The starting design is a nanobody directed at a START-like domain-containing protein from Bacteroidaceae.

Target: MESMKKKIRIEYPLNPASGSILWGAISTPSGLQRWFADNVSKINKTYTFKWGKTETRNAEILNQRTESFIRFHWIDDDPKTYFELKIHYNELTKDHLLEVTDFAIPGEEEDTRNLWNSQIEILRRICGV

Starting nanobody: QVQLVESGGGLVQAGGSLRLSCAASESSISRYTVGWFRQAPGPEREFVATIFRIGDITYYRNSVKGRFTISRDNAKNTVYLQMNNMKPEDTAVYYCAAGEGLRLIRKPSYDYWGQGTQVTVSS

Structure prediction before any mutation:
Amino acid sequence: MESMKKKIRIEYPLNPASGSILWGAISTPSGLQRWFADNVSKINKTYTFKWGKTETRNAEILNQRTESFIRFHWIDDDPKTYFELKIHYNELTKDHLLEVTDFAIPGEEEDTRNLWNSQIEILRRICGV
Amino acid sequence: QVQLVESGGGLVQAGGSLRLSCAASESSISRYTVGWFRQAPGPEREFVATIFRIGDITYYRNSVKGRFTISRDNAKNTVYLQMNNMKPEDTAVYYCAAGEGLRLIRKPSYDYWGQGTQVTVSS
Repeated sequence: MESMKKKIRIEYPLNPASGSILWGAISTPSGLQRWFADNVSKINKTYTFKWGKTETRNAEILNQRTESFIRFHWIDDDPKTYFELKIHYNELTKDHLLEVTDFAIPGEEEDTRNLWNSQIEILRRICGV
Repeated sequence: QVQLVESGGGLVQAGGSLRLSCAASESSISRYTVGWFRQAPGPEREFVATIFRIGDITYYRNSVKGRFTISRDNAKNTVYLQMNNMKPEDTAVYYCAAGEGLRLIRKPSYDYWGQGTQVTVSS
């Protein structure tokens, strides 16, 4: 489980009104609270995510660049793992691409991709992207 | 607050179909993310499918994706699990569960549970 997690990458074409709208949605507690978790709070570099009444999970920011990417590490996971939300912008087409990087338990790669697909559908619907 | 009762379980041949119902009372099913879990002898209770409160967006365990469909009928206060092309490995007690979060996957996030319905797939 922990020692053999598999890196996955998924690309999502998105059409936000601006890159700063997308950046706000993926990097801020108020933005993430709209699509990623039911409640999101931040103290320093630590984000606390809550789902339903009882599920809580903490992540720390490993690195970020404004309007570009944010990388999180689940504090309770293998130290080598992270998940990352990265914005790519095509100047010619004016299209945005959200690249998700995550680590999946071996044999659960498709389950992890399917969950991200559902989460990004929420993002598209709620945040207008 | 919500009470859930599953129905529609039974015996089915491999390759067959079965439709489970999760009828809610005491509260509107539209207020919840609703999921199906199953328990076979030996293994832990495993996630099968969920329909999120937000947008009725669905999420499926990979082994059932394309064969099972979860749906919500608010007028009947009921969530359904349509199971097609069933396999012996689908044999389990199926449980309906509900929670108040916008999107819930993991068992601890579901607060309300039905009593379960047995599904048996003969080979």

Both chains are numbered sequentially, without antibody-specific numbering. The nanobody's CDR2 lies along the target helix running from Glu110 to Ile126, assisted by framework residues Asn62 and Lys65. CDR3 reaches the target's Phe36, Asp38 and the stretch from Trp51 to Glu55. All structures here are models, and all binding outcomes are predictions drawn from them rather than measurements. Each trial mutates the baseline, the best design so far.

## Trial 1: Y59W

Y59W is evaluated for its effect on binding, and the prediction is unfavorable. In CDR2, Tyr59 rests against target Asn114 and Leu115 and hydrogen-bonds to the backbone of target Asp111. Tryptophan keeps the packing but loses the bond, suggesting that the tyrosine hydroxyl matters. The baseline stands.

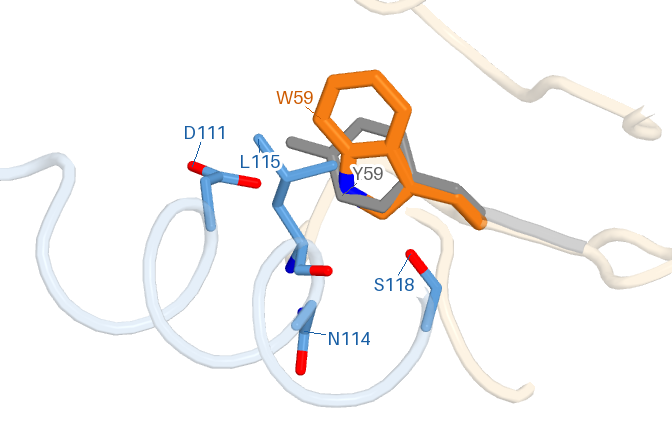
Y59W near target Asp111, Asn114 and Leu115, with the old side chain gray, the new one orange and target residues blue. Here and below, any dashes link polar atoms that lie close in one sampled model; the text counts only contacts that most of the models share.

## Trial 2: G101Y

With G101Y in CDR3, predicted affinity falls far below the baseline. Gly101 only grazes target Asp38 and Gly52, and the variant yields no reliable complex. There may be too little room for a ring, or the loop may need glycine's flexibility. The mutation is dropped.

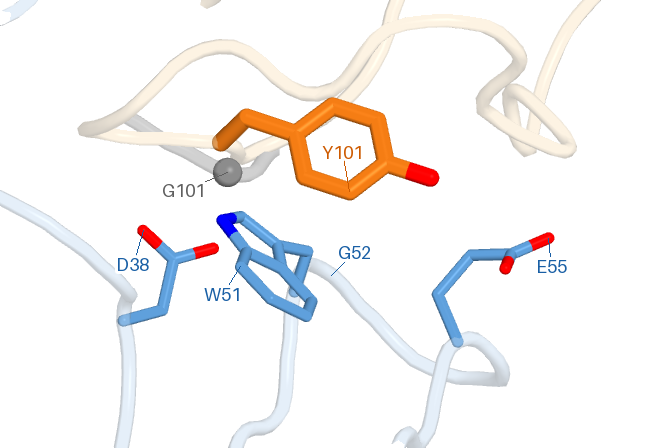
G101Y near target Asp38, Trp51, Gly52 and Glu55.

## Trial 3: Y59I and I105A

Relative to the baseline, Y59I with I105A makes the modeled interaction much weaker. Tyr59 and CDR3's Ile105 both touch target Leu115. Shrinking them plausibly uncovers that leucine, and isoleucine cannot supply the tyrosine's hydrogen bond. No dependable pose emerges, and the blame cannot be divided. Neither is kept.

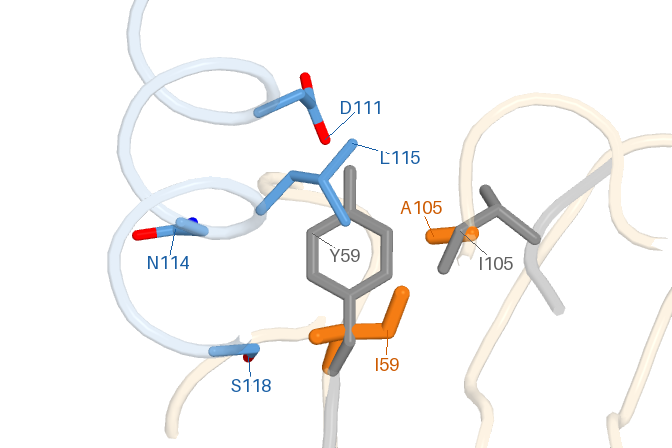
Y59I and I105A laid onto the baseline pose, near target Asp111, Asn114 and Leu115.

## Trial 4: R103P

The predicted effect of R103P is strongly unfavorable. In CDR3, Arg103 lies against target Phe36, Trp51, Gln119 and Ile122, hydrogen-bonding to Gln119 and the Phe36 backbone. Proline lacks that reach and those donors, and it restricts the loop, which probably explains why the variant cannot be placed with confidence. Arginine stays.

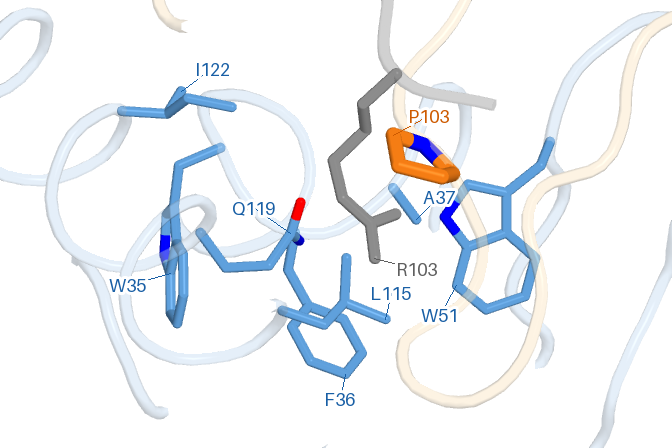
R103P near target Phe36, Trp51, Gln119 and Ile122.

## Trial 5: G55S and R106L

For G55S with R106L, computed affinity drops steeply. The backbone of Gly55 in CDR2 hydrogen-bonds to target Arg125, while Arg106 in CDR3 forms a salt bridge with target Glu55. Leucine cannot pair with that charge, but the serine may also contribute, and there is no trustworthy pose to inspect. Both are discarded.

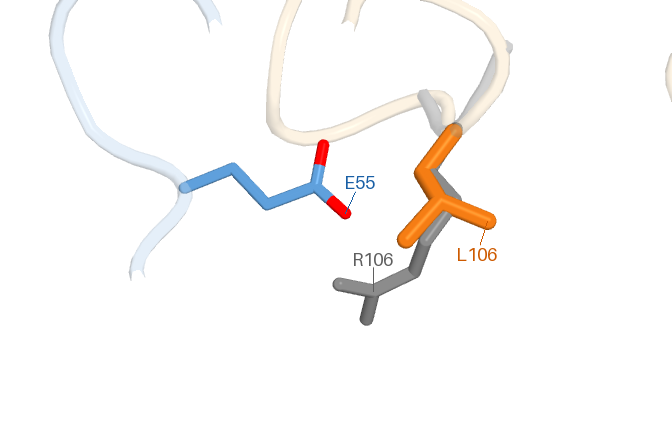
R106L laid onto the baseline pose, beside target Glu55.

## Trial 6: I57V and L102S

Together, I57V and L102S make the predicted interaction stronger. In CDR2, Val57 retains isoleucine's contacts with target Ser118, Glu121 and Ile122 but no longer reaches Arg125. In CDR3, Ser102 keeps the backbone hydrogen bond to target Asp38 and adds one through its hydroxyl, a natural partner for a carboxylate. The neighboring Arg103 shifts from target Gln119 toward Trp35 and Ala37. The serine offers an appealing explanation, but neither mutation is tested alone. Both enter the baseline.

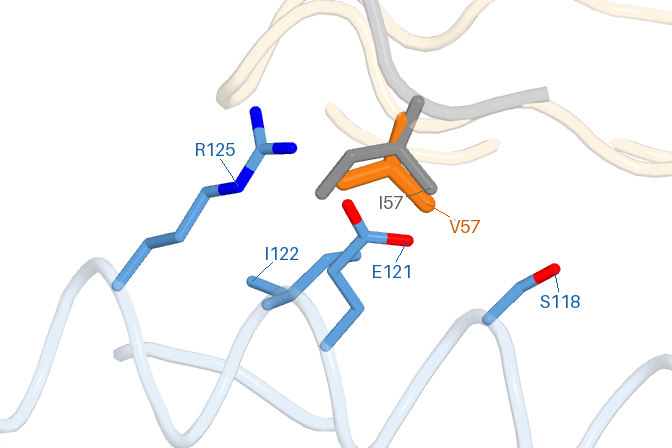
I57V near target Ser118, Glu121, Ile122 and Arg125.

## Trial 7: S28P and R103P

S28P is evaluated with R103P, and the prediction is strongly unfavorable, with no credible complex. Ser28 in CDR1 has no persistent target contact, whereas Arg103 now hydrogen-bonds to the backbone of target Trp35 and Ala37. Given trial 4, losing the arginine is probably explanation enough. The baseline is unchanged.

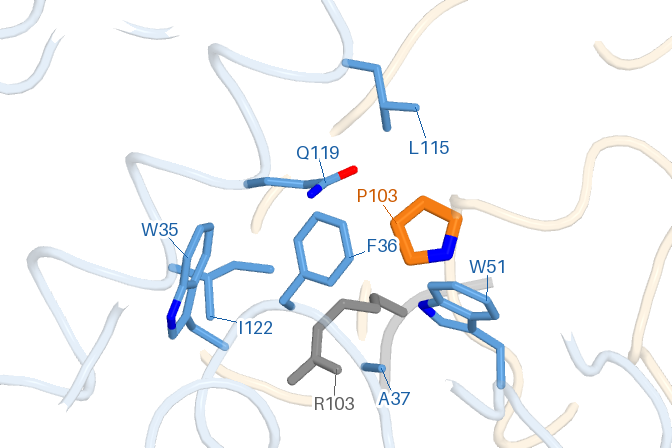
R103P laid onto the baseline pose, near target Trp35, Phe36, Ala37 and Ile122.

## Trial 8: G55D

With G55D, predicted affinity decreases sharply. Aspartate might seem a good partner for target Arg125, which already bonds to the glycine backbone, yet the model finds no convincing pose. One possibility is that a charge is costly to bury beside the target's nearby Ile122 and Ile126. The mutation is set aside.

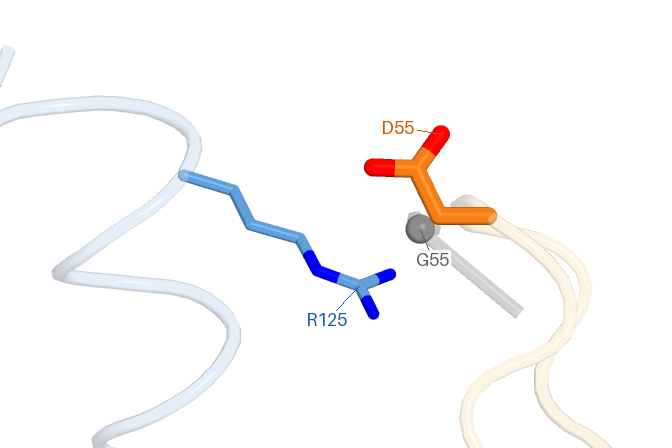
G55D beside target Arg125.

## Trial 9: G55L

Relative to the baseline, G55L makes the modeled interaction much stronger. Leucine preserves the backbone hydrogen bond to target Arg125 and adds side-chain packing against Arg125 and Ile126. Glycine is therefore not required here. The contrast with aspartate suggests that this patch rewards a nonpolar group, which can cover both the isoleucine and the arginine's hydrocarbon stem. Leu55 joins the baseline.

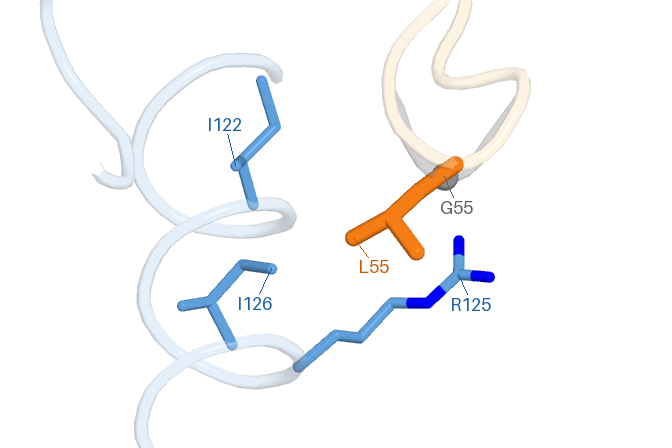
G55L near target Ile122, Arg125 and Ile126.

## Trial 10: G101F and R103K

The prediction for G101F with R103K is strongly unfavorable. Phe101 reaches target Trp51, while the binder's Leu104 loses its place against that ring. Lys103 runs along target Arg34 to Asp38 but lacks the salt bridge that Arg103 now makes with Asp38. The binder's Ile105 and Arg106 also lose packing. A ring at 101 may disturb CDR3, consistent with trial 2, although the lysine could share the blame. Neither is retained.

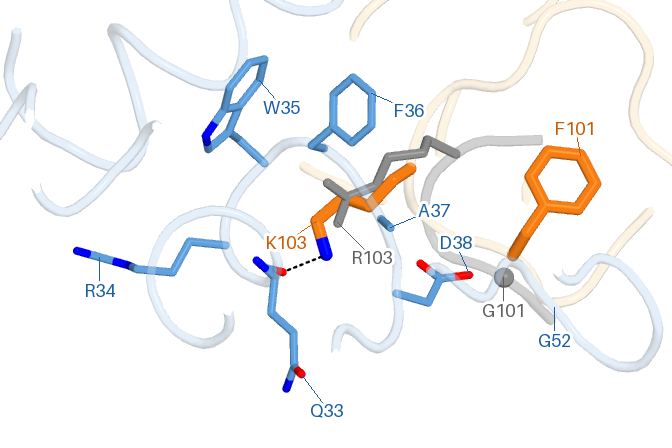
R103K and G101F near target Gln33 to Asp38 and Gly52.

## Trial 11: L55W and V57L

For L55W with V57L, computed affinity falls far below the baseline. Trp55 still touches target Arg125 and Ile126 but loses the backbone hydrogen bond, and Leu57 loses target Ser118. Farther away, the binder's Arg103 gives up its salt bridge, and its Arg106 approaches the like-charged target Arg57. The added bulk may shift the whole nanobody. Leu55 and Val57 remain.

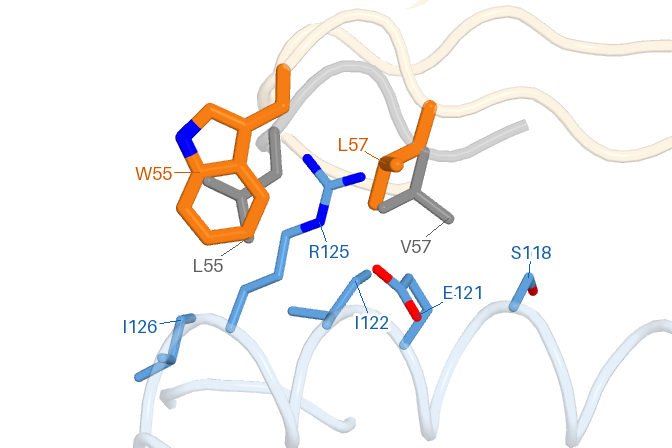
V57L and L55W near target Ser118, Glu121, Ile122, Arg125 and Ile126.

## Trial 12: I105T, K107E, P108E and Y110F

The CDR3 mutations I105T, K107E, P108E and Y110F together strengthen the predicted interaction. Thr105 only brushes target Leu115, and positions 107 and 110 make no lasting target contact before or after. Glu108 gains a backbone hydrogen bond to target Thr54 but sits near the like-charged Glu55. Elsewhere, the binder's Glu100 forms a salt bridge with target Lys53, and its Arg103 bonds to the backbone of target Arg34. The loop may settle more favorably, but no single mutation can be credited. All are carried forward.

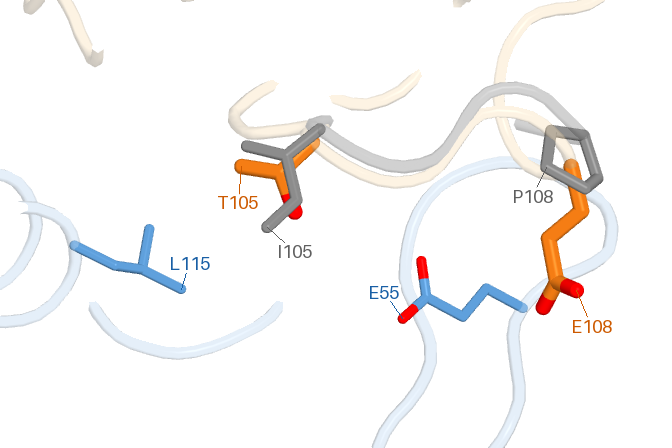
P108E and I105T near target Glu55 and Leu115.

## Trial 13: L55F and L104D

L55F is evaluated with L104D, and the prediction is strongly unfavorable. Phe55 keeps leucine's contacts and adds target Ile122. In CDR3, Asp104 gains a hydrogen bond to the backbone of target Gly52, but abandons Trp51 and approaches the negative Asp38. Trading hydrophobic packing for repulsion is a likely cost, though the phenylalanine may also be responsible. Both are rejected.

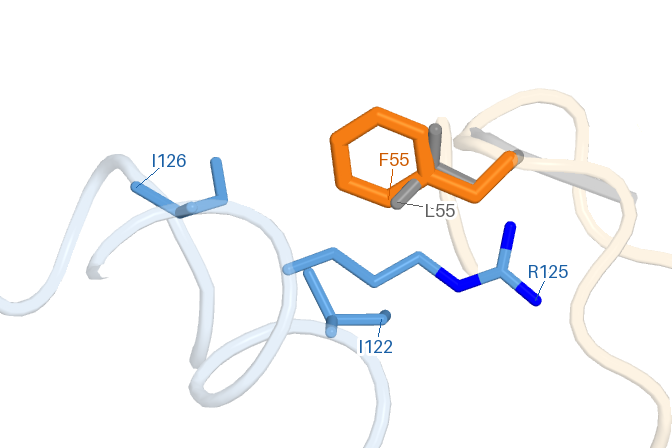
L55F near target Ile122, Arg125 and Ile126.

## Trial 14: I54L and E100R

With I54L and E100R, predicted affinity decreases. In CDR2, Leu54 keeps target Ile122 but loses Ile126. Arg100 reverses the charge that paired with target Lys53 and finds no stable partner. Either loss could account for the result, and the baseline holds.

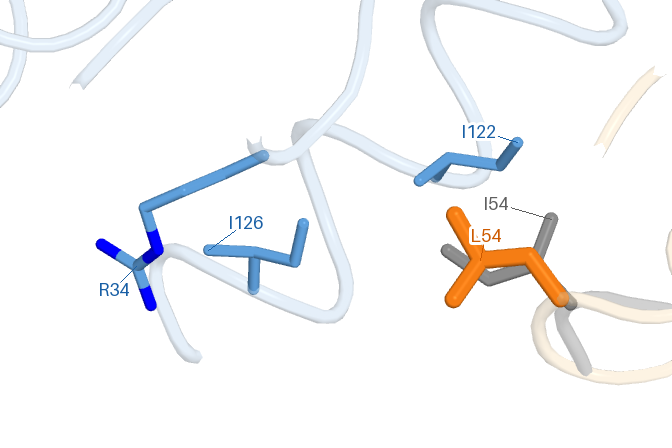
I54L near target Arg34, Ile122 and Ile126.

## Trial 15: I54P, Y59E, E108G and S109R

Relative to the baseline, I54P, Y59E, E108G and S109R make the modeled interaction much weaker, leaving no reliable pose. In CDR2, the mutations replace the side chains covering target Ile122, Ile126 and Leu115. In CDR3, they alter residues that hydrogen-bond to target Thr54 and Glu55. Their separate effects cannot be resolved, and none is adopted.

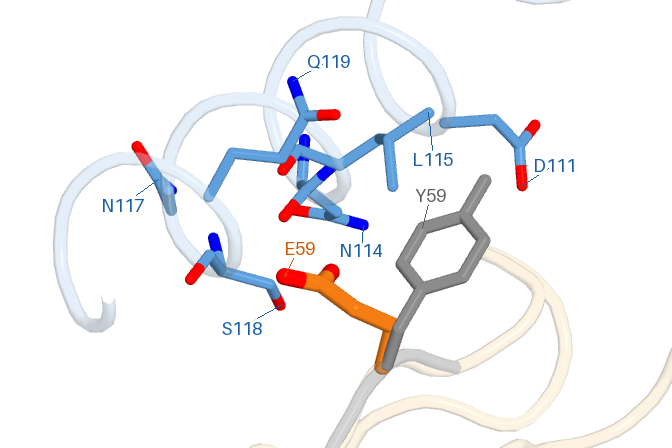
Y59E laid onto the baseline pose, near target Asp111, Asn114, Leu115 and Ser118.

## The final design and the target's preferences

The best design is that of trial 12, carrying G55L, I57V, L102S, I105T, K107E, P108E and Y110F. Its interface is modeled with confidence, and it is predicted to bind much better than the start.

Final nanobody: QVQLVESGGGLVQAGGSLRLSCAASESSISRYTVGWFRQAPGPEREFVATIFRILDVTYYRNSVKGRFTISRDNAKNTVYLQMNNMKPEDTAVYYCAAGEGSRLTREESFDYWGQGTQVTVSS

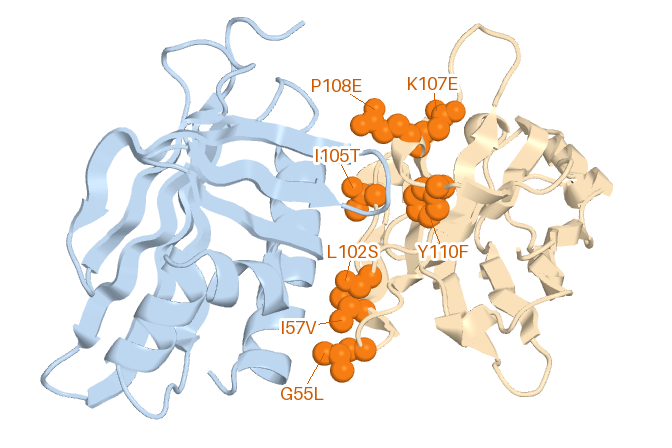
The final complex, with the target pale blue, the binder pale orange and side chains that differ from the start as orange spheres.

Along the target helix, the predictions favor moderately sized aliphatic side chains: Ile54, Leu55 and Val57 covering the target's Ile122, Ile126 and their neighbors. Leu55 is the only gain traced to a single mutation. Tyrosine suits position 59, where it combines packing with a hydrogen bond.

In CDR3, the predictions favor glycine at 101, serine at 102 and arginine at 103 around target Asp38, with a hydrophobic Leu104 against target Trp51. The binder's Glu100 and Arg106 complement the charges of target Lys53 and Glu55. Much of this evidence comes from combined mutations and is correspondingly less certain.

The models argue against aspartate at 55, tryptophan at 59, tyrosine at 101 and proline at 103, each tested alone. More tentatively, they discourage aromatic rings at 55, an acid at 104 and any change that breaks the CDR3 salt bridges.